Q: Which surface of the target, a bacterial cyclase, does this nanobody cover? The target sequence is: MPTIFLQHRVADYESWRPAYDEDVERRSAAGLSEIGVFRKTGDENLVLLVWGAENVESFQAMLNSEDLKHKMQEAGVVSEPEIWIGEGL

The starting nanobody sequence is: DVQLVESGGGSVQAGGSLRLSCAASGRTGSLQIRAWFRQAPGKEREFVVAINLLLGTASYADSVKGRFTISVDNAKDTVYLQMNSLKPEDTAVYYCAAKGLWNTDPDDADYWGLGTQVTVSS

Structure prediction before any mutation:
């Protein structure tokens, strides 16, 4: 199963986290399962999301949607996501 | 701080080939779309090709399909444009471009190189 590592900056973690949690149905519909949510030590508003993905195409379709972009910006995401995809060894 | 540096331009006879390179440096992790544009003298800049680095899928302008191929060396953060069966109308300055997925304007990019000249003589 591919693993997705997605990093972005948020304006305020405490404001962002409930919006992220509320959007679980979108992630589930895209075949994503949460592996973890992390904050960078020493930089509290830099968030790393780690997801298992059933397939990369569904993830990419979700990521490219205008609705998700709008929701992320409303939740206080202030940087474009940096993304890489890996396989477990 | 992102830089895009094109190379490989030059002069060639019609029917010939050239390979352009675009090396990216700096913080490019959000720049998942790479593209080539071109601009001939007295004309507007036009789209040539784009590639999505996450999926490896490319889309080409109709005028270059079957003749041009984009490829990627991820380790070097470099994209290449193989241009075959060149025609005099391919003569232009070729610009490398990069953008994030949130920039949906097909004629724009977040970063541009300075361009490399391609001249095709009959």

A: It covers a helical stretch, a loop and the strand that follows, where hydrophobic side chains lie among polar and charged ones. The structures and binding effects discussed here are computed, so they are plausible estimates and not measurements. Numbering runs sequentially along each chain, without an antibody scheme.

At the start, the binder's CDR1 loop meets target Glu80 and Glu82, CDR2 rests on target Val56, Gln60, Ile83 and Ile85, and CDR3 reaches from target Leu63 to Pro81.

Q: What happens with isoleucine in place of the binder's Leu101, in CDR3?

A: Predicted binding is essentially unchanged. Either side chain rests on target Leu63. A backbone hydrogen bond to target Glu80 disappears, while binder Ser30 picks up contact with target Glu82. The starting sequence remains the working design, the best so far and the basis for the next candidate.

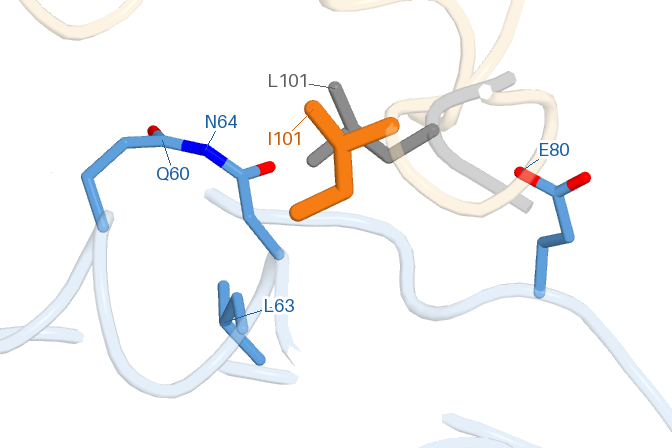
Isoleucine (orange) in place of Leu101 (gray), with target Gln60, Leu63, Asn64 and Glu80 in blue. Here and below, any dashes link polar atoms that lie close in one sampled model; some don't hold up in repeat predictions, and the text doesn't count them.

Q: And asparagine in place of Gln32, in CDR1?

A: Again there is no appreciable predicted change, and Gln32 stays. Both amides only graze target Ile83, so shortening the side chain alters little at this interface.

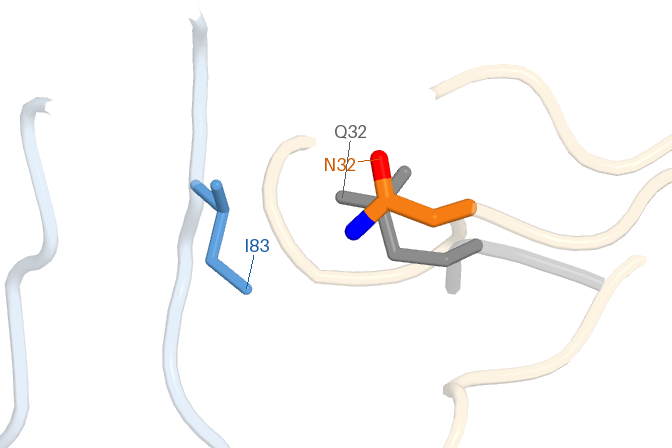
Asparagine in place of Gln32, beside target Ile83.

Q: What about glutamate in place of Asn52, in CDR2, with phenylalanine in place of Leu101?

A: The pair brings a predicted gain and becomes the working design. Asn52 hardly reaches target Gln60, whereas the longer glutamate lies against it and forms a hydrogen bond. Phe101 keeps leucine's contacts with target Leu63 and Glu80 and adds Gln60, while binder Leu54 now meets target Phe59. Either substitution could be responsible.

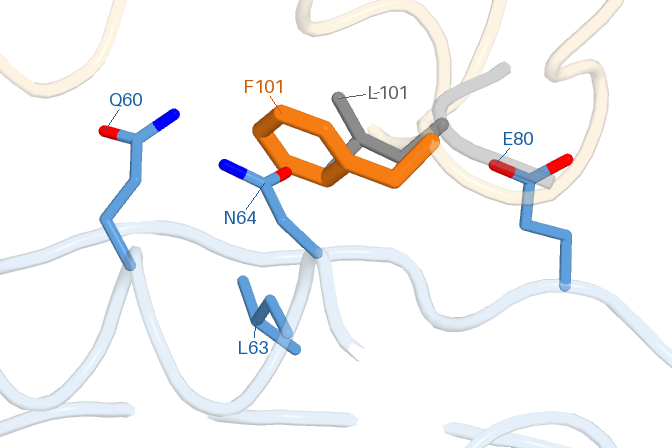
Phenylalanine in place of Leu101, with target Gln60, Leu63, Asn64 and Glu80.

Q: How does asparagine in place of Gly29, in CDR1, fare?

A: It gives a predicted loss and is set aside. Gly29 makes a backbone-to-backbone hydrogen bond with Ile83 in the target's strand. Glycine's flexibility may help that pairing in this design, but the candidate has no reliable modelled pose to confirm it.

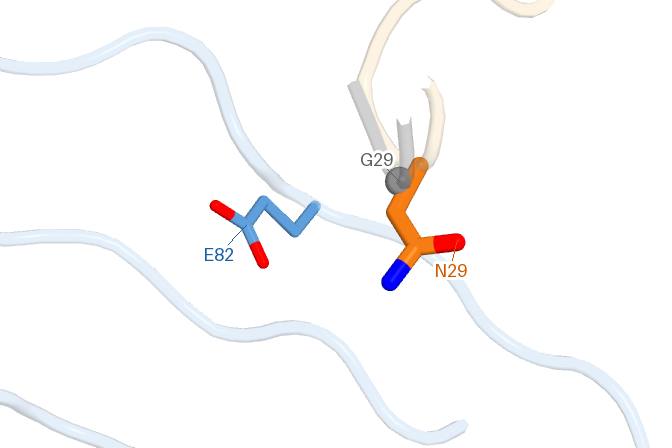
Asparagine in place of Gly29, near target Glu82.

Q: Suppose asparagine in place of Gly29 comes with phenylalanine in place of Leu55, in CDR2?

A: That is a predicted gain, and both are carried forward. Leu55 touches target Val56, Glu57 and Gln60; phenylalanine covers Val56, Phe59, Gln60 and Leu63, a more hydrophobic set that suits an aromatic ring. Asn29 rests on target Glu82, without glycine's bond to the strand.

Binder Glu52 and Thr57 gain hydrogen bonds to target Asn64 and Gln60, respectively, although binder Gln32 loses its bond to the target's Ile83 backbone and some CDR2 packing goes. Since Asn29 alone is unfavorable, the ring probably drives the gain.

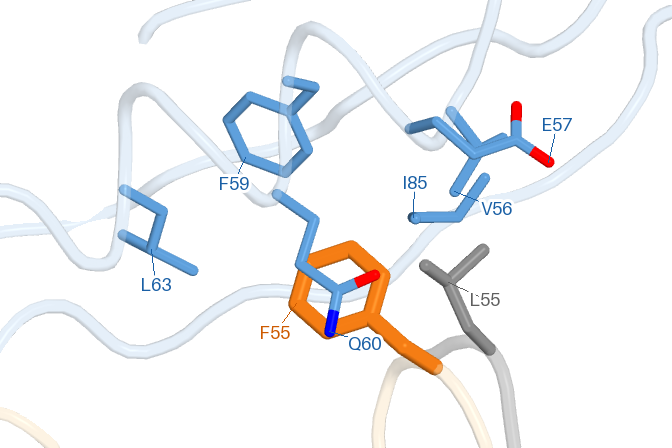
Phenylalanine in place of Leu55, with target Val56, Phe59, Gln60 and Leu63.

Q: What comes of tyrosine in place of Ser30, in CDR1, and serine in place of Thr104, in CDR3?

A: A predicted gain puts both into the working design. Ser30 only brushes target Glu80, Pro81 and Glu82, while tyrosine is large enough to lie against Glu80. Ser104 keeps threonine's hydrogen bond to target Glu66 but gives up the packing there. The added reach of tyrosine may help, though the two effects are not separated.

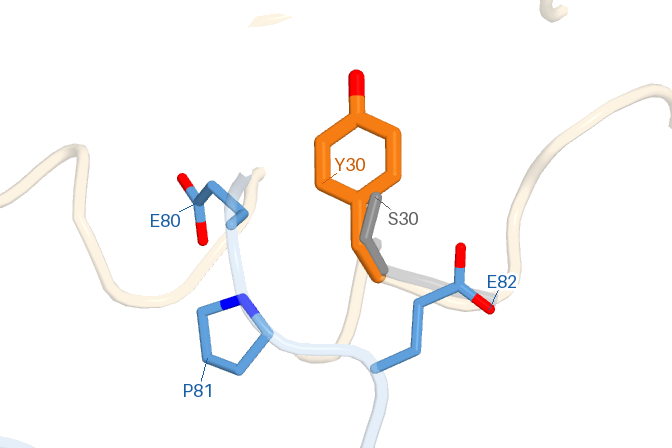
Tyrosine in place of Ser30, with target Glu80, Pro81 and Glu82.

Q: And isoleucine in place of Gln32, with arginine in place of Gly100 in CDR3?

A: The predicted loss is large, and neither is kept. Gln32 has only marginal contact with target Ile83, as does Gly100 with target Glu80. The candidate cannot be placed with confidence, so contacts do not explain the result; a branched or bulky side chain might disturb the loops.

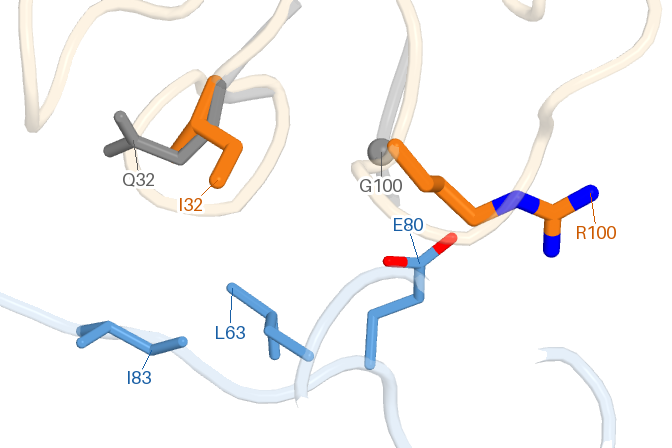
Isoleucine in place of Gln32 and arginine in place of Gly100, overlaid on the earlier pose with target Leu63, Glu80 and Ile83.

Q: What does isoleucine in place of Trp102, in CDR3, do?

A: It causes a predicted loss, so tryptophan stays. Trp102 spans Lys69 in the target's helix and Glu80 and Pro81 in its loop. Isoleucine holds the loop but loses both the packing and the backbone hydrogen bond with Lys69, presumably because it is too small to bridge them. New contacts from binder Phe101 to target Lys69 and Ile83, and a salt bridge from binder Arg27 to target Glu82, do not compensate.

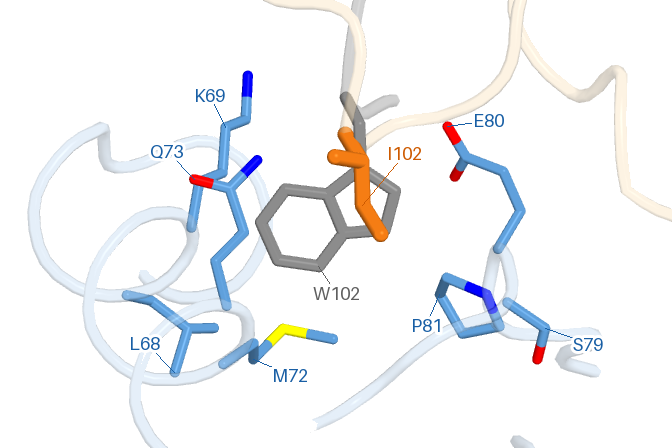
Isoleucine in place of Trp102, with target Lys69, Met72, Glu80 and Pro81.

Q: How about aspartate in place of Glu52 and tyrosine in place of Phe101?

A: The prediction is about level, and the working design stands. The shorter aspartate loses glutamate's hydrogen bonds to target Gln60 and Asn64. Tyrosine retains phenylalanine's contacts and adds target Asn64, while binder Gln32 regains its bond to the target's Ile83 backbone. These effects may cancel.

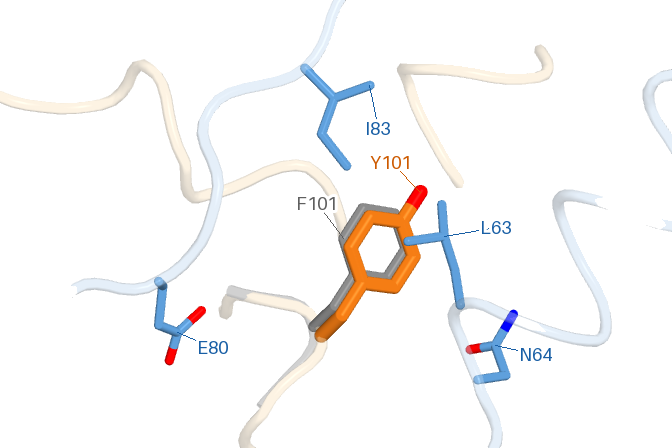
Tyrosine in place of Phe101, with target Leu63, Asn64, Glu80 and Ile83.

Q: What follows from proline in place of Leu54, in CDR2, with leucine in place of Phe101?

A: A large predicted loss rules the pair out. Leu54 ordinarily covers Ile83 and Ile85 on the target's strand, and Phe101 sits on target Leu63. No dependable pose emerges for the candidate. Proline could remove hydrophobic contact and constrain the loop, but its share of the loss is unknown.

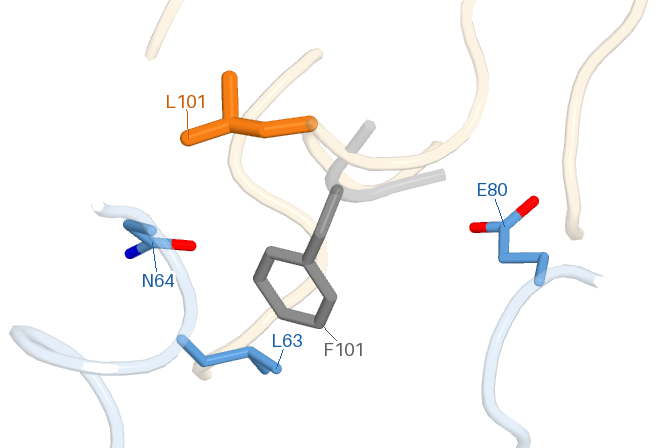
Leucine in place of Phe101, with target Leu63, Asn64 and Glu80.

Q: And glutamine in place of Glu52, with lysine in place of Gly100?

A: This candidate shows a predicted loss and is dropped. Glutamine preserves the hydrogen bonds to target Gln60 and Asn64, and lysine lies against target Glu80, which glycine scarcely reaches. Binder Arg27 pairs with target Glu82, and binder Asp110 no longer sits near the like charge of Glu80. Against these seemingly helpful changes, binder Ser104 loses its bond to target Glu66. The contacts give no clear explanation.

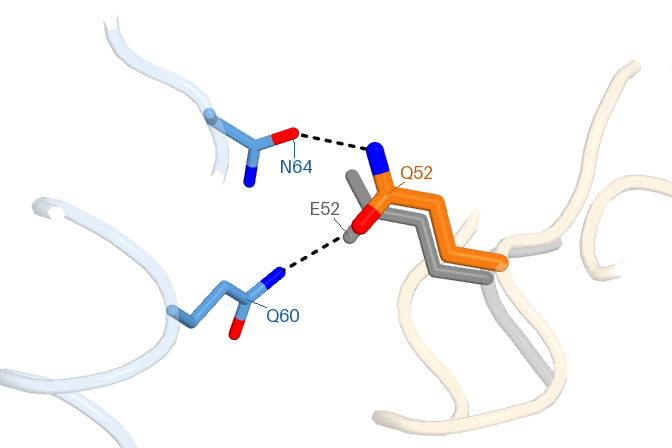
Glutamine in place of Glu52, with target Gln60 and Asn64.

Q: What about asparagine in place of Phe55 and histidine in place of Phe101?

A: Together they produce a large predicted loss, so both phenylalanines remain. Phe55 covers target Val56, Phe59, Gln60, Leu63 and Ile85, and Phe101 shares Leu63. Smaller, more polar side chains probably suit this greasy patch poorly, though the candidate's pose is too uncertain to read.

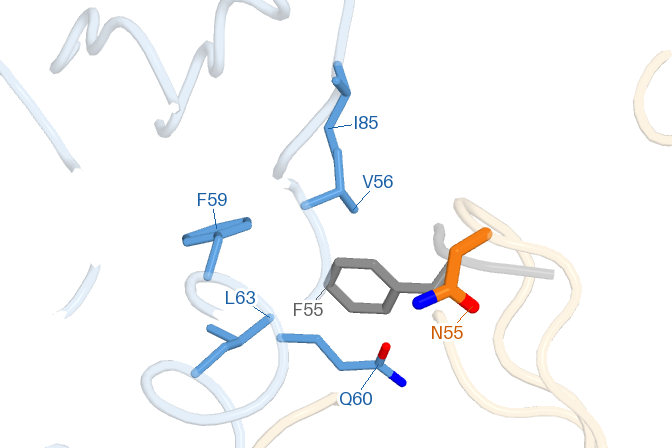
Asparagine in place of Phe55, overlaid on the earlier pose with target Val56, Phe59, Leu63 and Ile85.

Q: What happens with leucine in place of Phe55 alone?

A: The predicted loss is large, and Phe55 is retained. Leucine returns to target Val56, Glu57 and Gln60, leaving Phe59, Leu63 and Ile85. Binder Glu52, Leu54 and Thr57 also lose contacts with target Asn64, Ile83 and Gln60, respectively, although CDR1 gains some along the strand. Hydrophobicity alone seems insufficient: the ring appears to seat the whole of CDR2.

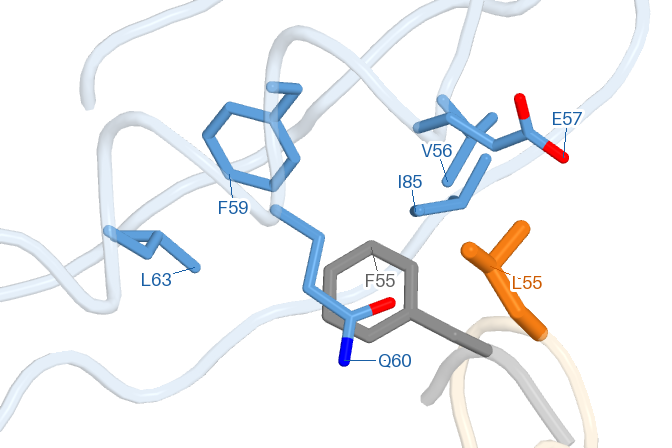
Leucine in place of Phe55, with target Val56, Glu57, Phe59, Gln60, Leu63 and Ile85.

Q: How does asparagine in place of Tyr30 compare?

A: It registers a predicted loss and is not kept. Like the original serine, asparagine merely skims target Glu80, Pro81 and Glu82. That suggests tyrosine's broad contact with Glu80 is useful and that a small polar group cannot supply it.

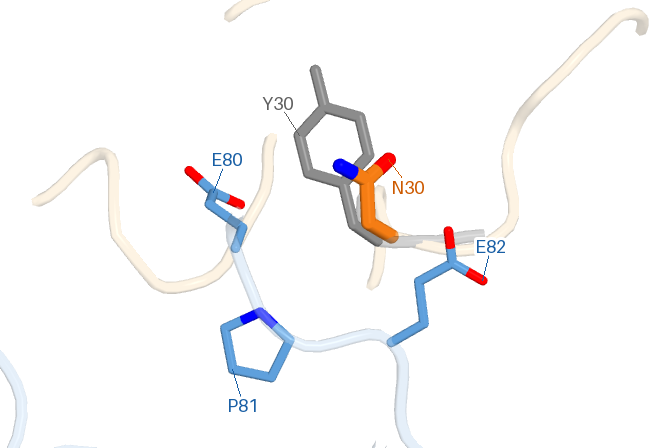
Asparagine in place of Tyr30, with target Glu80, Pro81 and Glu82.

Q: And aspartate in place of Trp102?

A: A large predicted loss leaves the working design as it is. There is no trustworthy pose, but aspartate removes the ring that spans target Lys69, Glu80 and Pro81, and would bring a negative charge near Glu80. That may be why it fares worse than the nonpolar isoleucine.

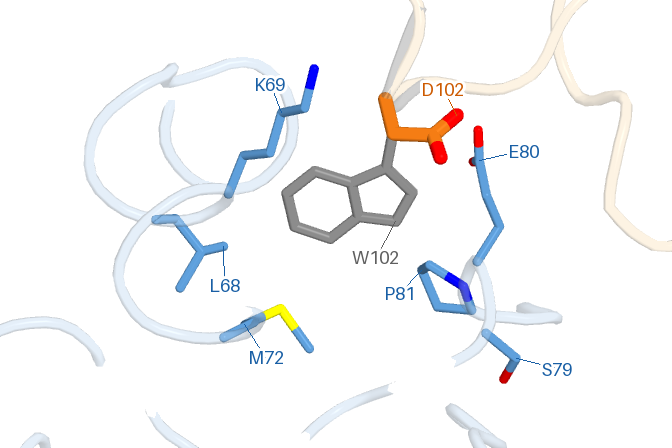
Aspartate in place of Trp102, overlaid on the earlier pose with target Lys69, Met72, Glu80 and Pro81.

Q: What of glutamine in place of Leu54 with serine in place of Phe55?

A: The result is a large predicted loss, and both are discarded. Leu54 and Phe55 together cover hydrophobic surface from the target's Val56 and Phe59 to its Ile83 and Ile85. Polar replacements would be expected to bury it poorly, although their contacts cannot be modelled reliably.

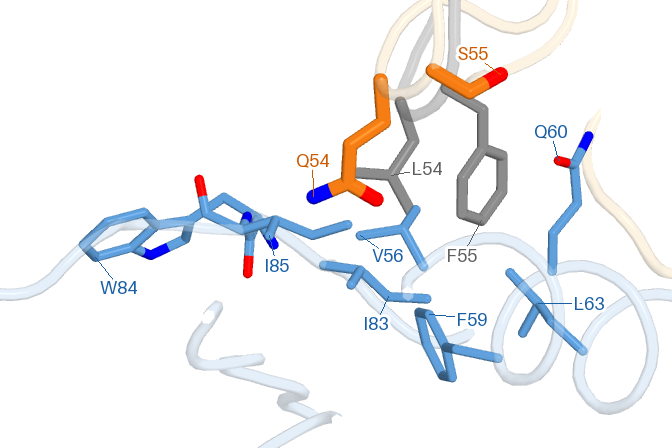
Glutamine in place of Leu54 and serine in place of Phe55, overlaid on the earlier pose with target Val56, Phe59, Ile83 and Ile85.

Q: What does leucine in place of Phe101 do by itself?

A: It brings a predicted loss, so Phe101 stays. Leucine keeps the contact with target Leu63 and the backbone hydrogen bond to Glu80, but binder Ser104 loses its bond to target Glu66. The ring may help position CDR3. The loss is milder than with Pro54 included, which implies that proline does harm of its own.

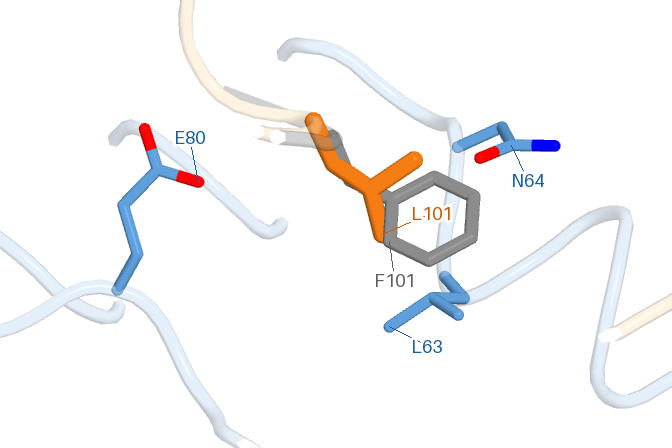
Leucine in place of Phe101, beside target Leu63, Asn64 and Glu80.

Q: And arginine in place of Asp107, in CDR3?

A: This yields a predicted gain and joins the working design. Neither residue has a stable contact with the target. Elsewhere, binder Phe101 gains packing against target Lys69 and Met72 and a backbone hydrogen bond to Lys69, while binder Trp102 loses its backbone bonds to target Lys69 and Glu80. The charge reversal may act indirectly, through loop shape or overall charge.

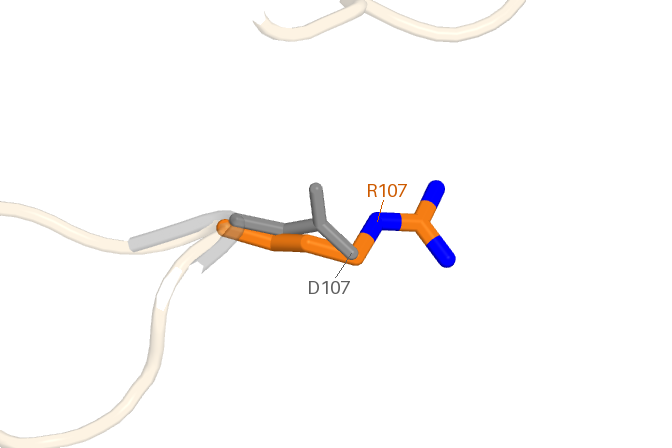
Arginine in place of Asp107, with no target residue close enough to show.

Q: What about asparagine in place of Gln32 in this working design?

A: Here it is a predicted gain, and it is kept. Glutamine grazes target Ile83, asparagine makes no consistent contact, and binder Trp102 loses its packing with target Pro81, so the contacts do not account for it. The same substitution is neutral in the starting design, suggesting that its effect depends on the surrounding sequence.

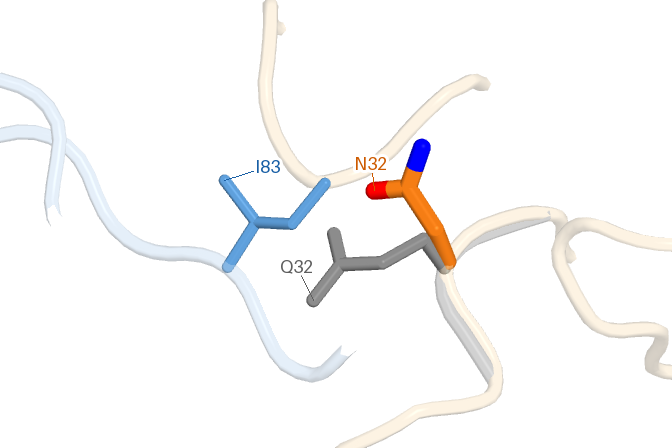
Asparagine in place of Gln32, near target Ile83.

Q: Which design is best overall?

A: That candidate, with a large predicted gain over the start and a confidently modelled interface. It carries Asn29, Tyr30, Asn32, Glu52, Phe55, Phe101, Ser104 and Arg107, and its sequence is: DVQLVESGGGSVQAGGSLRLSCAASGRTNYLNIRAWFRQAPGKEREFVVAIELLFGTASYADSVKGRFTISVDNAKDTVYLQMNSLKPEDTAVYYCAAKGFWNSDPRDADYWGLGTQVTVSS

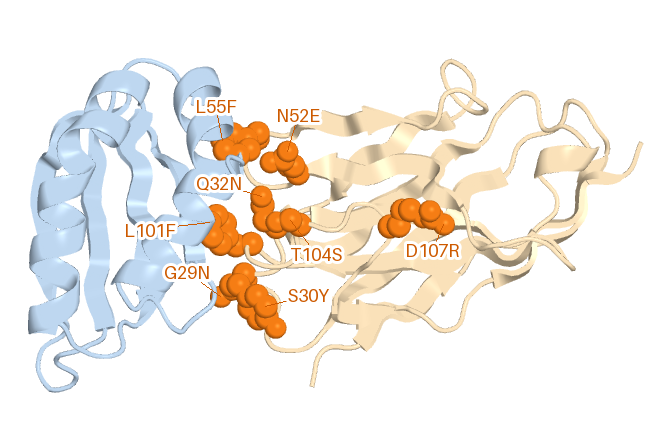
The final complex, with the target pale blue, the binder pale orange and side chains that differ from the start as orange spheres.

Q: What does this target want from a binder?

A: The predictions favor a hydrophobic center rich in aromatic rings. In CDR2, that means Phe55 over target Val56, Phe59, Leu63 and Ile85, with Leu54 on target Ile83 and Ile85. In CDR3, it means Phe101 against target Leu63, Lys69, Met72 and Pro81, with Trp102 bridging the target's helix and loop.

Around that center, they favor Tyr30 against target Glu80 and a polar side chain at binder position 52 long enough to reach target Gln60 and Asn64. The final model also has hydrogen bonds from binder Thr57 to target Gln60 and from binder Ser104 to target Glu66 and Lys69, plus a salt bridge from binder Arg27 to target Glu82. The binder's Arg107 and Asn32 appear to help indirectly.

The predictions argue against smaller side chains at binder positions 30, 55, 101 and 102, especially leucine at 55 or aspartate at 102. Proline or glutamine at 54 and long basic residues at 100 also look unfavorable, though that evidence comes only from paired substitutions.